# Modelling a nanobody against a Brevibacillus HIRAN domain-containing protein

The target was a HIRAN domain-containing protein from Brevibacillus: MGFISNILSIFGKKTRANADENVVNNFSEDYTDYEEWELLAVGVTFDNEDGTNRQTVLKRCNSGEEITLKRNTSKKYPNAVEIWSKHGQIGHISEKDAAELAPLIDRGKHILAAIKKITGGTNDKPTYGCVLSLQIIHRR

The starting nanobody, numbered sequentially along its chain, was: QVQLQESGGGLVQAGGSLRLSCVASGRSISLAIMVWFRQAPGKERKFVAAILSTLTAYAESVKGRFTISRDNAKNTVHLQMNSLKPEDTAVYYCHSLNGLIGESYWGKGTQVTVSS

Folding the sequences together gives this model.
């Protein structure tokens, strides 16, 4: 446990700030190496443009798999961010989270994104869901 | 599962250079913290260098002499070692830690011997 913790501390990590803490983001990027975010996928039950269903895509997904965040905007959803696995689109980032995330993507921040956990798919909760883990890399 | 294989070690005179490689198989290392450690005889393994995405960090004793890099297309991490000193003599190990999912793996190590 101490060994892995020592490796994780090599780079300066900041957890996503809680909006309710009223913390001003005058935090200098010069001493934070990356931020870690945990997000829920939304829109996970709809069909994709190619006709595949997102639930079917999610059944093929596993924890630890890399995902891609893609901007696909409209007048109604100017901050829209799609979530794509190697098996197809699984959903979107929520409007609330996308408001914070989209500007970072548009500024060219390097973001490492992975599936943390696939939820559901049981008799009690048949609908699959997806928890994402993101690391937003600050250069320097 | 990830398997790591180091290569590029050997015998070199002081002041010389070596380039170590760590090739990963099984899973992509693009999301992992990749770390080089070294272990001299009778000593504990010590941190040498780490890379996460474009971020790098080095032990003070190797700064300016060693450079860590990664080639995600080949699923490989390198350690360029210049201006080698006898105290750099050790078995060098590659370590992979995916902190997003808590998985870690070690390579088998490659011997580096620096003679005076």
């Amino acid at each position: 446990m101490g060994f892995i913790s020592n490796i994780l501390s090599i780079f300066g990590k900041k957890t996503r700030a809680n909006a309710d803490e009223n913390v001003v983001n005058n935090f200098s990027e010069d001493y934070t190496d990356y931020e870690e975010w945990e997000l829920l996928a939304v829109g996970v039950t709809f069909d994709n443009e190619d006709g595949t269903n997102r639930q079917t895509v999610l059944k093929r997904c596993n924890s630890g798999e890399e995902i891609t965040l893609k901007r696909n905007t409209s007048k109604k959803y100017p901050n829209a961010v799609e979530i794509w696995s190697k098996h197809g689109q699984i959903g979107h980032i929520s409007e609330k989270d996308a408001a914070e995330l989209a500007p970072l993507i548009d500024r060219g921040k390097h973001i490492l994104a992975a599936i943390k956990k696939i939820t559901g798919g049981t008799n009690d909760k048949p609908t699959y869901g997806c928890v994402l883990s993101l690391q937003i890399i600050h250069r320097r | 599962q990830v398997q790591l294989q180091e290569s590029g070690g050997g015998l070199v005179q002081a002041g010389g250079s070596l380039r170590l490689s760590c090739v990963a198989s099984g899973r992509s290392i693009s999301l992992a913290i990749m770390v080089w450690f070294r272990q001299a005889p009778g000593k504990e393994r010590k941190f040498v260098a780490a890379i996460l995405s474009t971020l790098t960090a080095y032990a003070e004793s190797v700064k300016g002499r060693f450079t860590i890099s990664r080639d995600n297309a080949k699923n490989t991490v390198h350690l360029q070692m210049n201006s080698l000193k006898p105290e750099d003599t050790a078995v060098y190990y590659c370590h992979s830690l995916n902190g997003l999912i808590g998985e870690s793996y070690w390579g088998k190590g490659t011997q580096v011997t620096v003679s005076s």

All structures and binding outcomes here were computed rather than measured.

## 1. Ser30 to Asn and Thr54 to Ile

Consider the binder substitutions Ser30 to Asn in CDR1 and Thr54 to Ile in CDR2, which together improved predicted binding. Asn30 kept serine's hydrogen bond to target Glu66 and added packing against it. Thr54 had only grazed target Ile137 and Arg139, whereas the larger, nonpolar isoleucine lay against both and His110. Either change could have helped, and this mutant became the parent sequence.

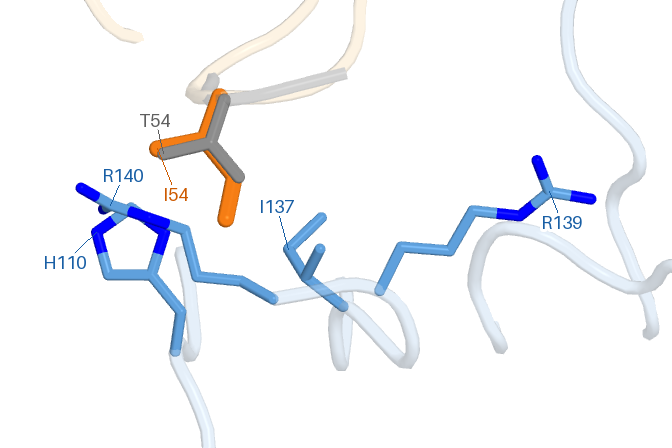
Thr54 to Ile near target His110, Ile137 and Arg139, with the old side chain gray, the new one orange and target residues blue. Only one of the repeated predictions is pictured each time, with dashes for its possible hydrogen bonds; the text follows the consensus of the predictions, so the two can differ.

## 2. Leu31 to Asp

When the binder underwent Leu31 to Asp, the complex was predicted to form far less readily. This CDR1 leucine had rested against target Glu66, Leu112 and Ala114, and the mutant could not be placed reliably. Aspartate probably sacrificed nonpolar contact while bringing a negative charge close to Glu66.

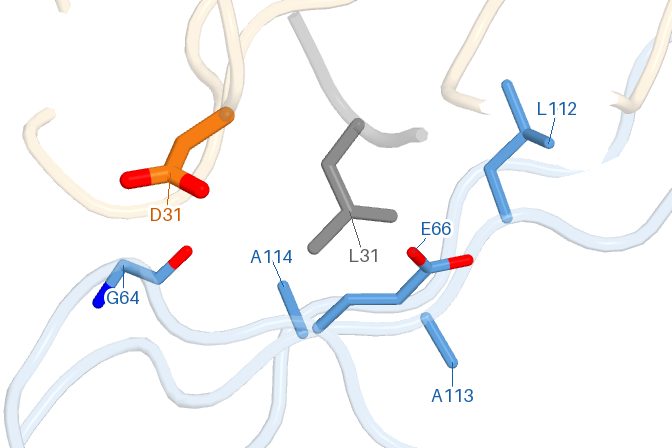
Leu31 to Asp beside target Glu66, Leu112 and Ala114.

## 3. Leu97 to Arg and Ser104 to Asp

In the binder's CDR3, Leu97 to Arg with Ser104 to Asp greatly weakened modelled binding. Leu97 had covered Ile4, Ile7 and Leu8 on the target's N-terminal helix, but arginine retained only Leu8. Asp104 lost serine's faint touch on Ile4, and binder Ile33 shifted from Ile7 and Leu8 to Phe11. Charge plausibly suited this oily surface poorly, though the two effects were not separated.

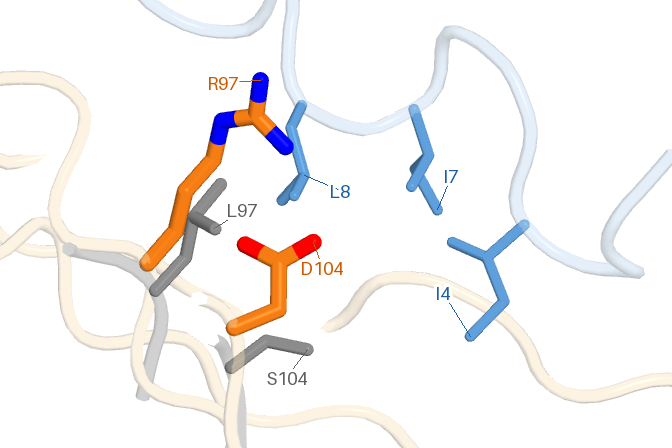
Leu97 to Arg and Ser104 to Asp near target Ile4, Ile7 and Leu8.

## 4. Ser53 to Tyr

For the binder's Ser53 to Tyr mutant, predicted affinity stayed about level with the parent sequence. In CDR2, serine had touched target Leu112 and Ile137. Tyrosine kept Leu112 and both leaned on and hydrogen-bonded to His110, but gave up Ile137. Gain and loss may have cancelled, and the substitution was not kept.

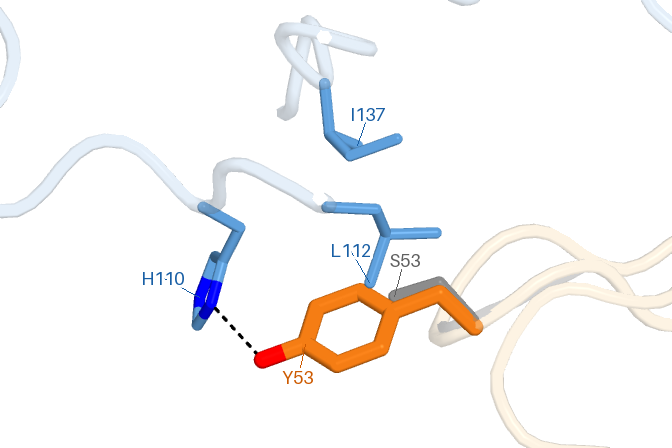
Ser53 to Tyr among target His110, Leu112 and Ile137.

## 5. Gly99 to Tyr

Consider Gly99 to Tyr in the binder's CDR3, which worsened predicted binding. Glycine had scarcely reached target Leu8, while tyrosine met Leu8 and Gln135 and hydrogen-bonded to the latter. However, binder Leu31 lost target Leu112. The new contacts perhaps did not repay that loss, or the loop needed glycine's flexibility.

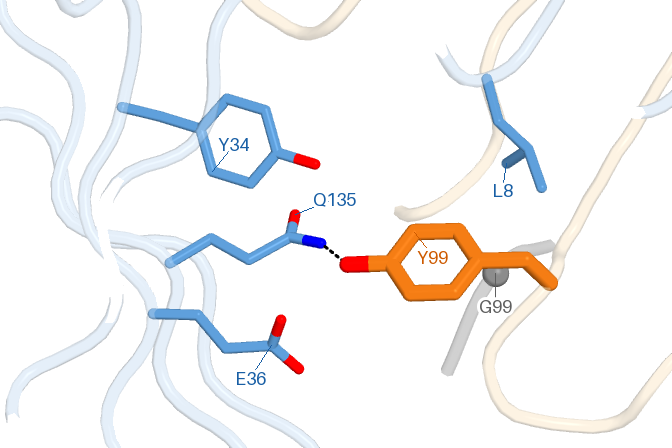
Gly99 to Tyr near target Leu8 and Gln135.

## 6. Leu97 to Lys

With Leu97 to Lys in the binder, the complex was expected to form much less readily. No dependable binding arrangement emerged. Together with the earlier arginine mutant, this suggested that target Ile4, Ile7 and Leu8 needed a hydrophobic partner, since burying a charge among them would cost hydration with nothing in return.

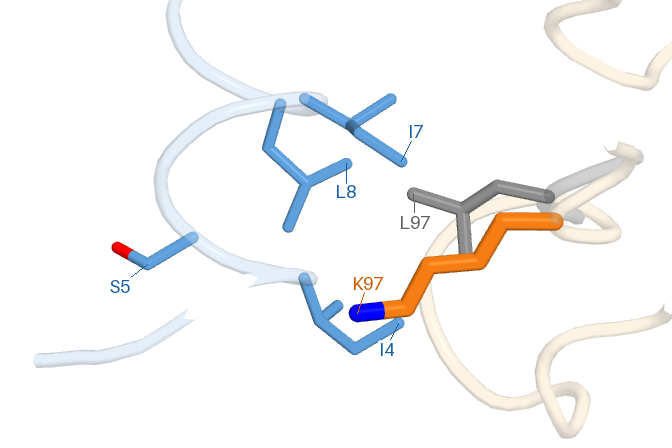
Leu97 to Lys, overlaid on the parent's pose, near target Ile4, Ile7 and Leu8.

## 7. Ile51 to Pro and Ser104 to Arg

Ile51 to Pro in CDR2, paired with Ser104 to Arg in CDR3, sharply weakened the binder's computed affinity. The original residues had only brushed target Phe11 and Ile4, respectively, so lost contacts hardly explained why the mutant's position became uncertain. Proline may have distorted the strand leading into CDR2, but arginine could also have contributed.

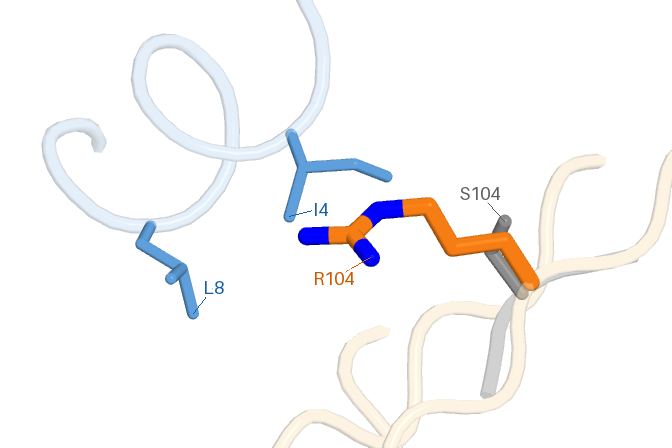
Ser104 to Arg, overlaid on the parent's pose, near target Ile4 and Leu8.

## 8. Asn30 to Arg and Leu31 to Gln

For the binder carrying Asn30 to Arg and Leu31 to Gln, predicted affinity fell steeply. Arg30 formed a salt bridge with target Glu66 in place of asparagine's hydrogen bond. Gln31 kept Glu66 and Leu112 and hydrogen-bonded to the Ala113 backbone, but lost Ala114. Other contacts shifted, with binder Ile33 leaving target Ile7. Attractive-looking polar bonds apparently did not compensate for the disturbed packing.

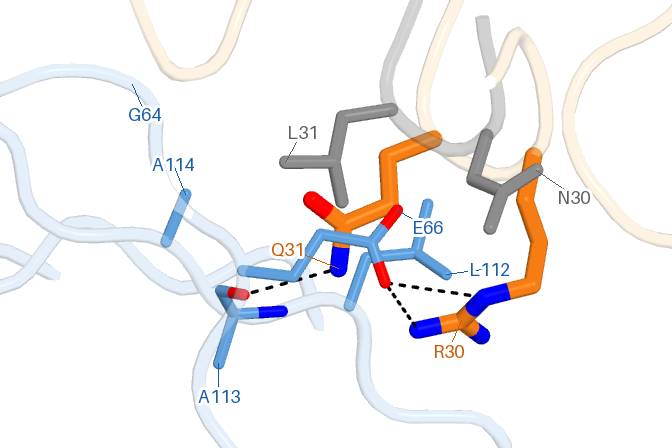
Asn30 to Arg and Leu31 to Gln near target Glu66, Leu112, Ala113 and Ala114.

## 9. Val35 to Met

Consider Val35 to Met at the end of the binder's CDR1, which lowered predicted affinity. Methionine reached target Ile7, which valine had only skimmed. Meanwhile, binder Ile33 lost Ile7 and Leu8, and binder His95 lost Ile7. The longer side chain seemed to prop the helix away from its other partners.

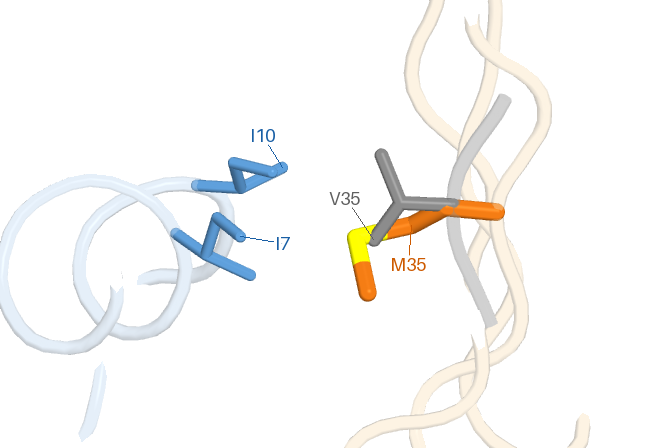
Val35 to Met beside target Ile7 and Ile10.

## 10. Leu52 to Gly and Leu100 to Val

When the binder underwent Leu52 to Gly and Leu100 to Val, the modelled complex formed far less readily. Leu52 in CDR2 had contacted target Phe11 and Tyr34, and Leu100 in CDR3 had reached Ser133. The mutant had no trustworthy docking position. Both substitutions removed nonpolar bulk, and either might have left a costly gap.

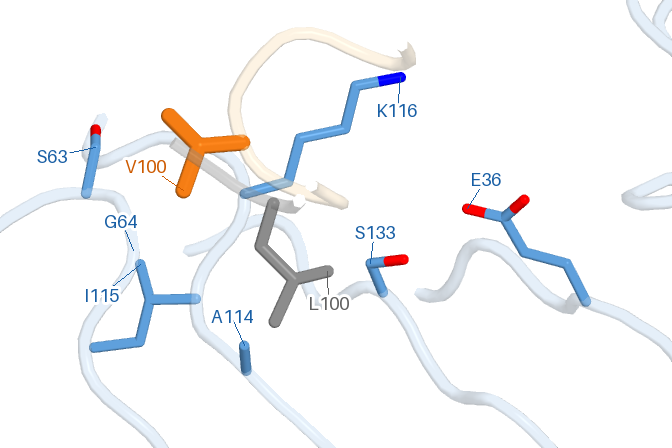
Leu100 to Val near target Ala114, Lys116 and Ser133.

## 11. Ala50 to Tyr and Leu100 to Gln

In the binder's CDR2 and CDR3, Ala50 to Tyr with Leu100 to Gln greatly weakened predicted binding. The mutant's placement was unresolved. Ala50 had nestled against target Ile10 and Phe11, where a ring might not fit, while glutamine made the partner of target Ser133 polar. Neither could be singled out.

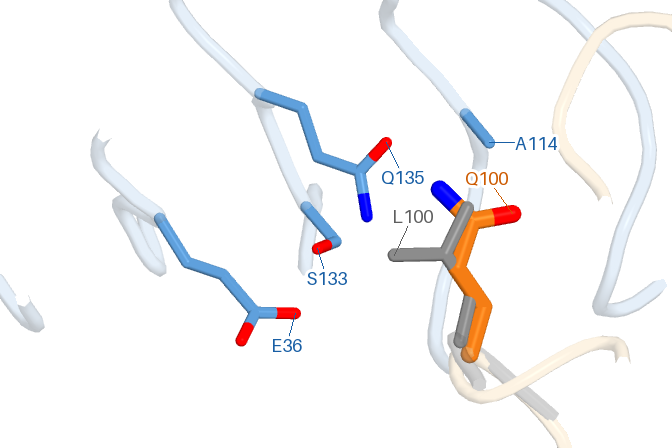
Leu100 to Gln, overlaid on the parent's pose, near target Ser133 and Gln135.

## 12. Leu31 to Gln

For the binder with Leu31 to Gln alone, computed affinity dropped sharply. No convincing complex emerged, so this substitution was damaging even without Arg30. Glutamine is uncharged and near leucine in size, which suggested that the patch at target Leu112 and Ala114 depended on nonpolar contact.

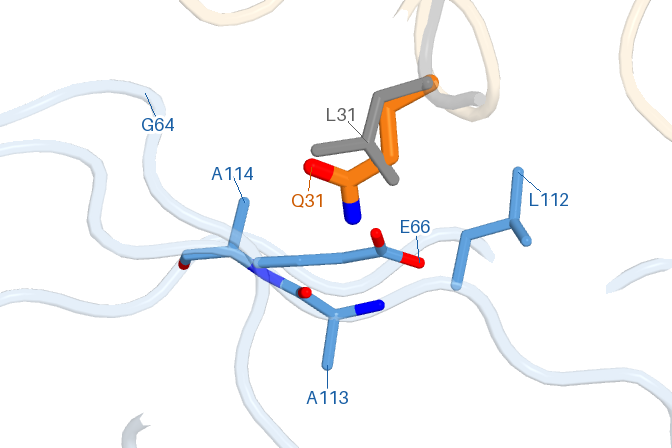
Leu31 to Gln, overlaid on the parent's pose, near target Glu66, Leu112 and Ala114.

## 13. Ala57 to Val and Ser104 to Trp

Consider the binder substitutions Ala57 to Val and Ser104 to Trp, which together made predicted binding much worse. Ala57 in CDR2 had sat against target Phe11, and Ser104 at the fringe of Ile4. The mutant could not be positioned with confidence. Added bulk at either site may have crowded the target.

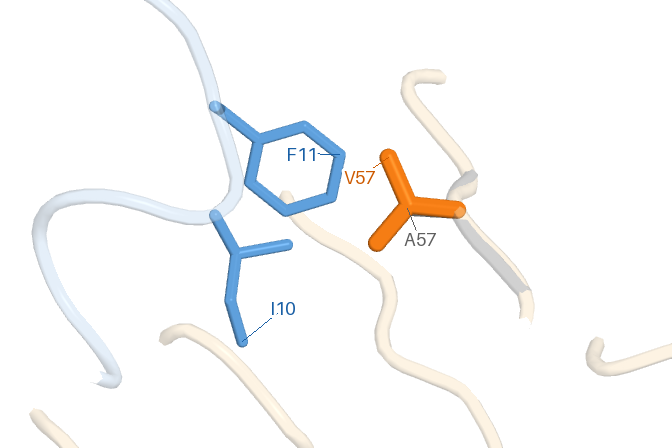
Ala57 to Val, overlaid on the parent's pose, near target Ile10 and Phe11.

## 14. Ala50 to Arg

With Ala50 to Arg in the binder, the complex was predicted to form far less readily. No reliable arrangement was found. A long, charged side chain had replaced the methyl group beside target Ile10 and Phe11. Read alongside the tyrosine mutant, this suggested little room there.

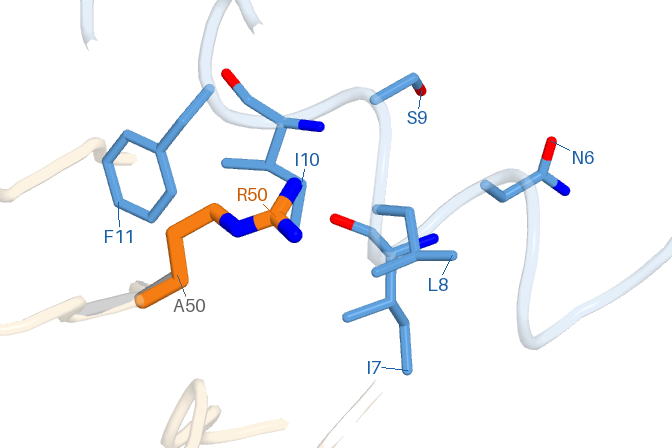
Ala50 to Arg, overlaid on the parent's pose, near target Ile7, Ile10 and Phe11.

## 15. Ser53 to Asp

In the binder's CDR2, Ser53 to Asp strengthened predicted binding. Like tyrosine, aspartate touched and hydrogen-bonded to target His110, but it preserved serine's contacts with both Leu112 and Ile137. Neighboring binder Leu52 also gained Leu112. A compact acceptor seemed able to engage the histidine without sacrificing packing. This mutant became the parent sequence.

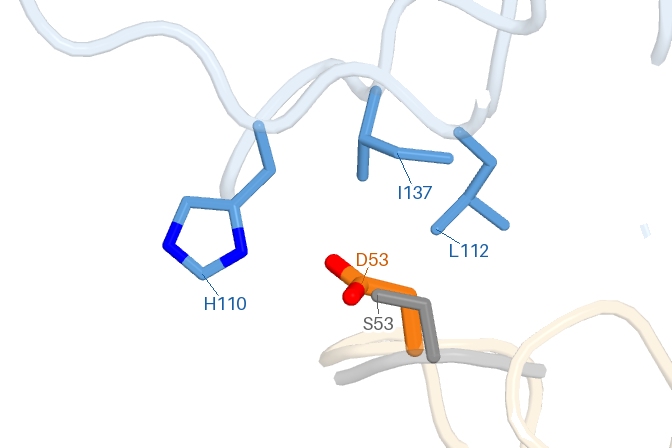
Ser53 to Asp among target His110, Leu112 and Ile137.

## 16. Ile33 to Met and His95 to Asn

For the binder carrying Ile33 to Met in CDR1 and His95 to Asn in CDR3, predicted affinity fell. Ile33 had spanned target Ile7, Leu8 and Phe11, but methionine held only Phe11. His95 had met Phe3 and Ile7, whereas asparagine just grazed Ile7. Binder Asn30 also lost its hydrogen bond to Glu66. A looser grip on the helix probably outweighed gains around target Arg139, Arg140 and Leu112.

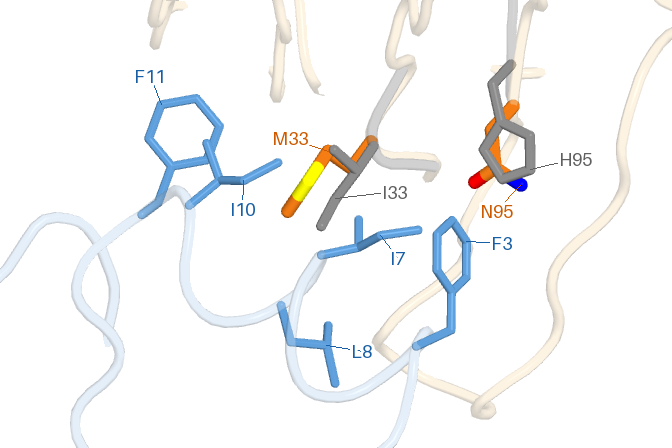
Ile33 to Met and His95 to Asn near target Phe3, Ile7, Leu8 and Phe11.

## 17. Leu31 to Gly and Leu55 to Phe

Consider Leu31 to Gly with Leu55 to Phe in the binder, which greatly worsened predicted binding. The mutant's placement was again uncertain. Glycine removed the side chain facing target Glu66 and Leu112, while phenylalanine enlarged the CDR2 residue against Phe11, Asp33 and Ile137. Earlier results made position 31 the likelier cause, but Phe55 was never tested alone.

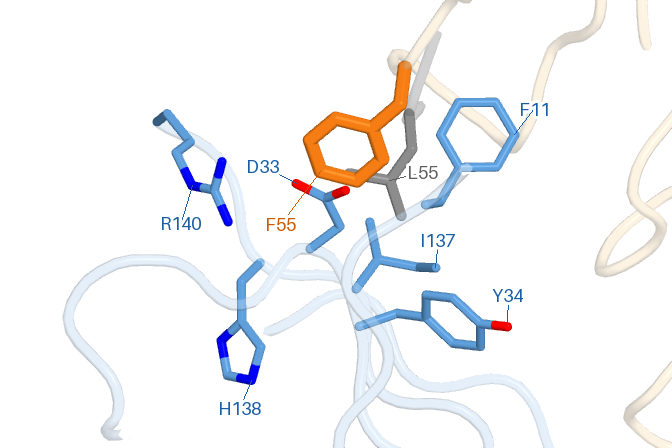
Leu55 to Phe near target Phe11, Asp33 and Ile137.

## What the predictions favor for this target

The best design was mutant 15, which combined Ser30 to Asn, Thr54 to Ile and Ser53 to Asp. It was predicted to bind far better than the starting nanobody, with a confidently modelled interface.

Its sequence was: QVQLQESGGGLVQAGGSLRLSCVASGRSINLAIMVWFRQAPGKERKFVAAILDILTAYAESVKGRFTISRDNAKNTVHLQMNSLKPEDTAVYYCHSLNGLIGESYWGKGTQVTVSS

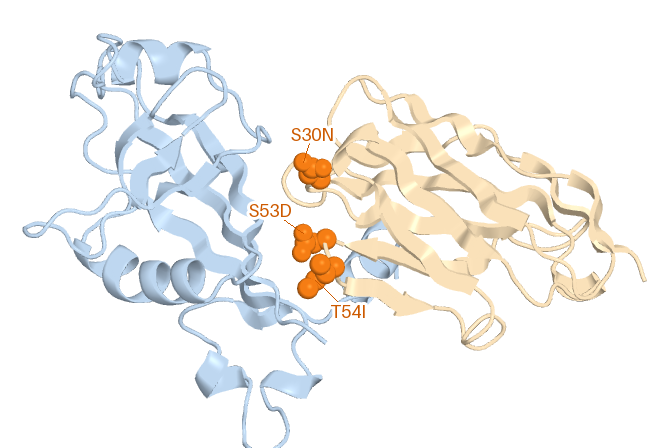
The final complex, with the target pale blue, the binder pale orange and side chains that differ from the start as orange spheres.

The predictions favored a close, largely nonpolar fit around target Phe3, Ile4, Ile7, Leu8, Ile10 and Phe11. Binder Ile33, His95 and Leu97 supplied it, along with the framework aromatics Phe37, Phe47 and Trp106, which were never varied. Position 50 appeared to need a small side chain, and valine was preferred to methionine at 35.

On the target's strands and adjoining loops, the models favored hydrophobic binder Leu31 against Leu112, and compact, hydrogen-bonding Asp53 at His110. Asn30 at target Glu66 and Ile54 at His110 and Ile137 were favored as a pair. Binder Leu52, Leu55, Ala57 and Leu100 also made contacts, but were changed only in combination, so their individual needs remained uncertain.

The predictions argued against charge at binder position 97, polar residues at 31, bulk at 50, and new contacts gained at the expense of existing hydrophobic packing.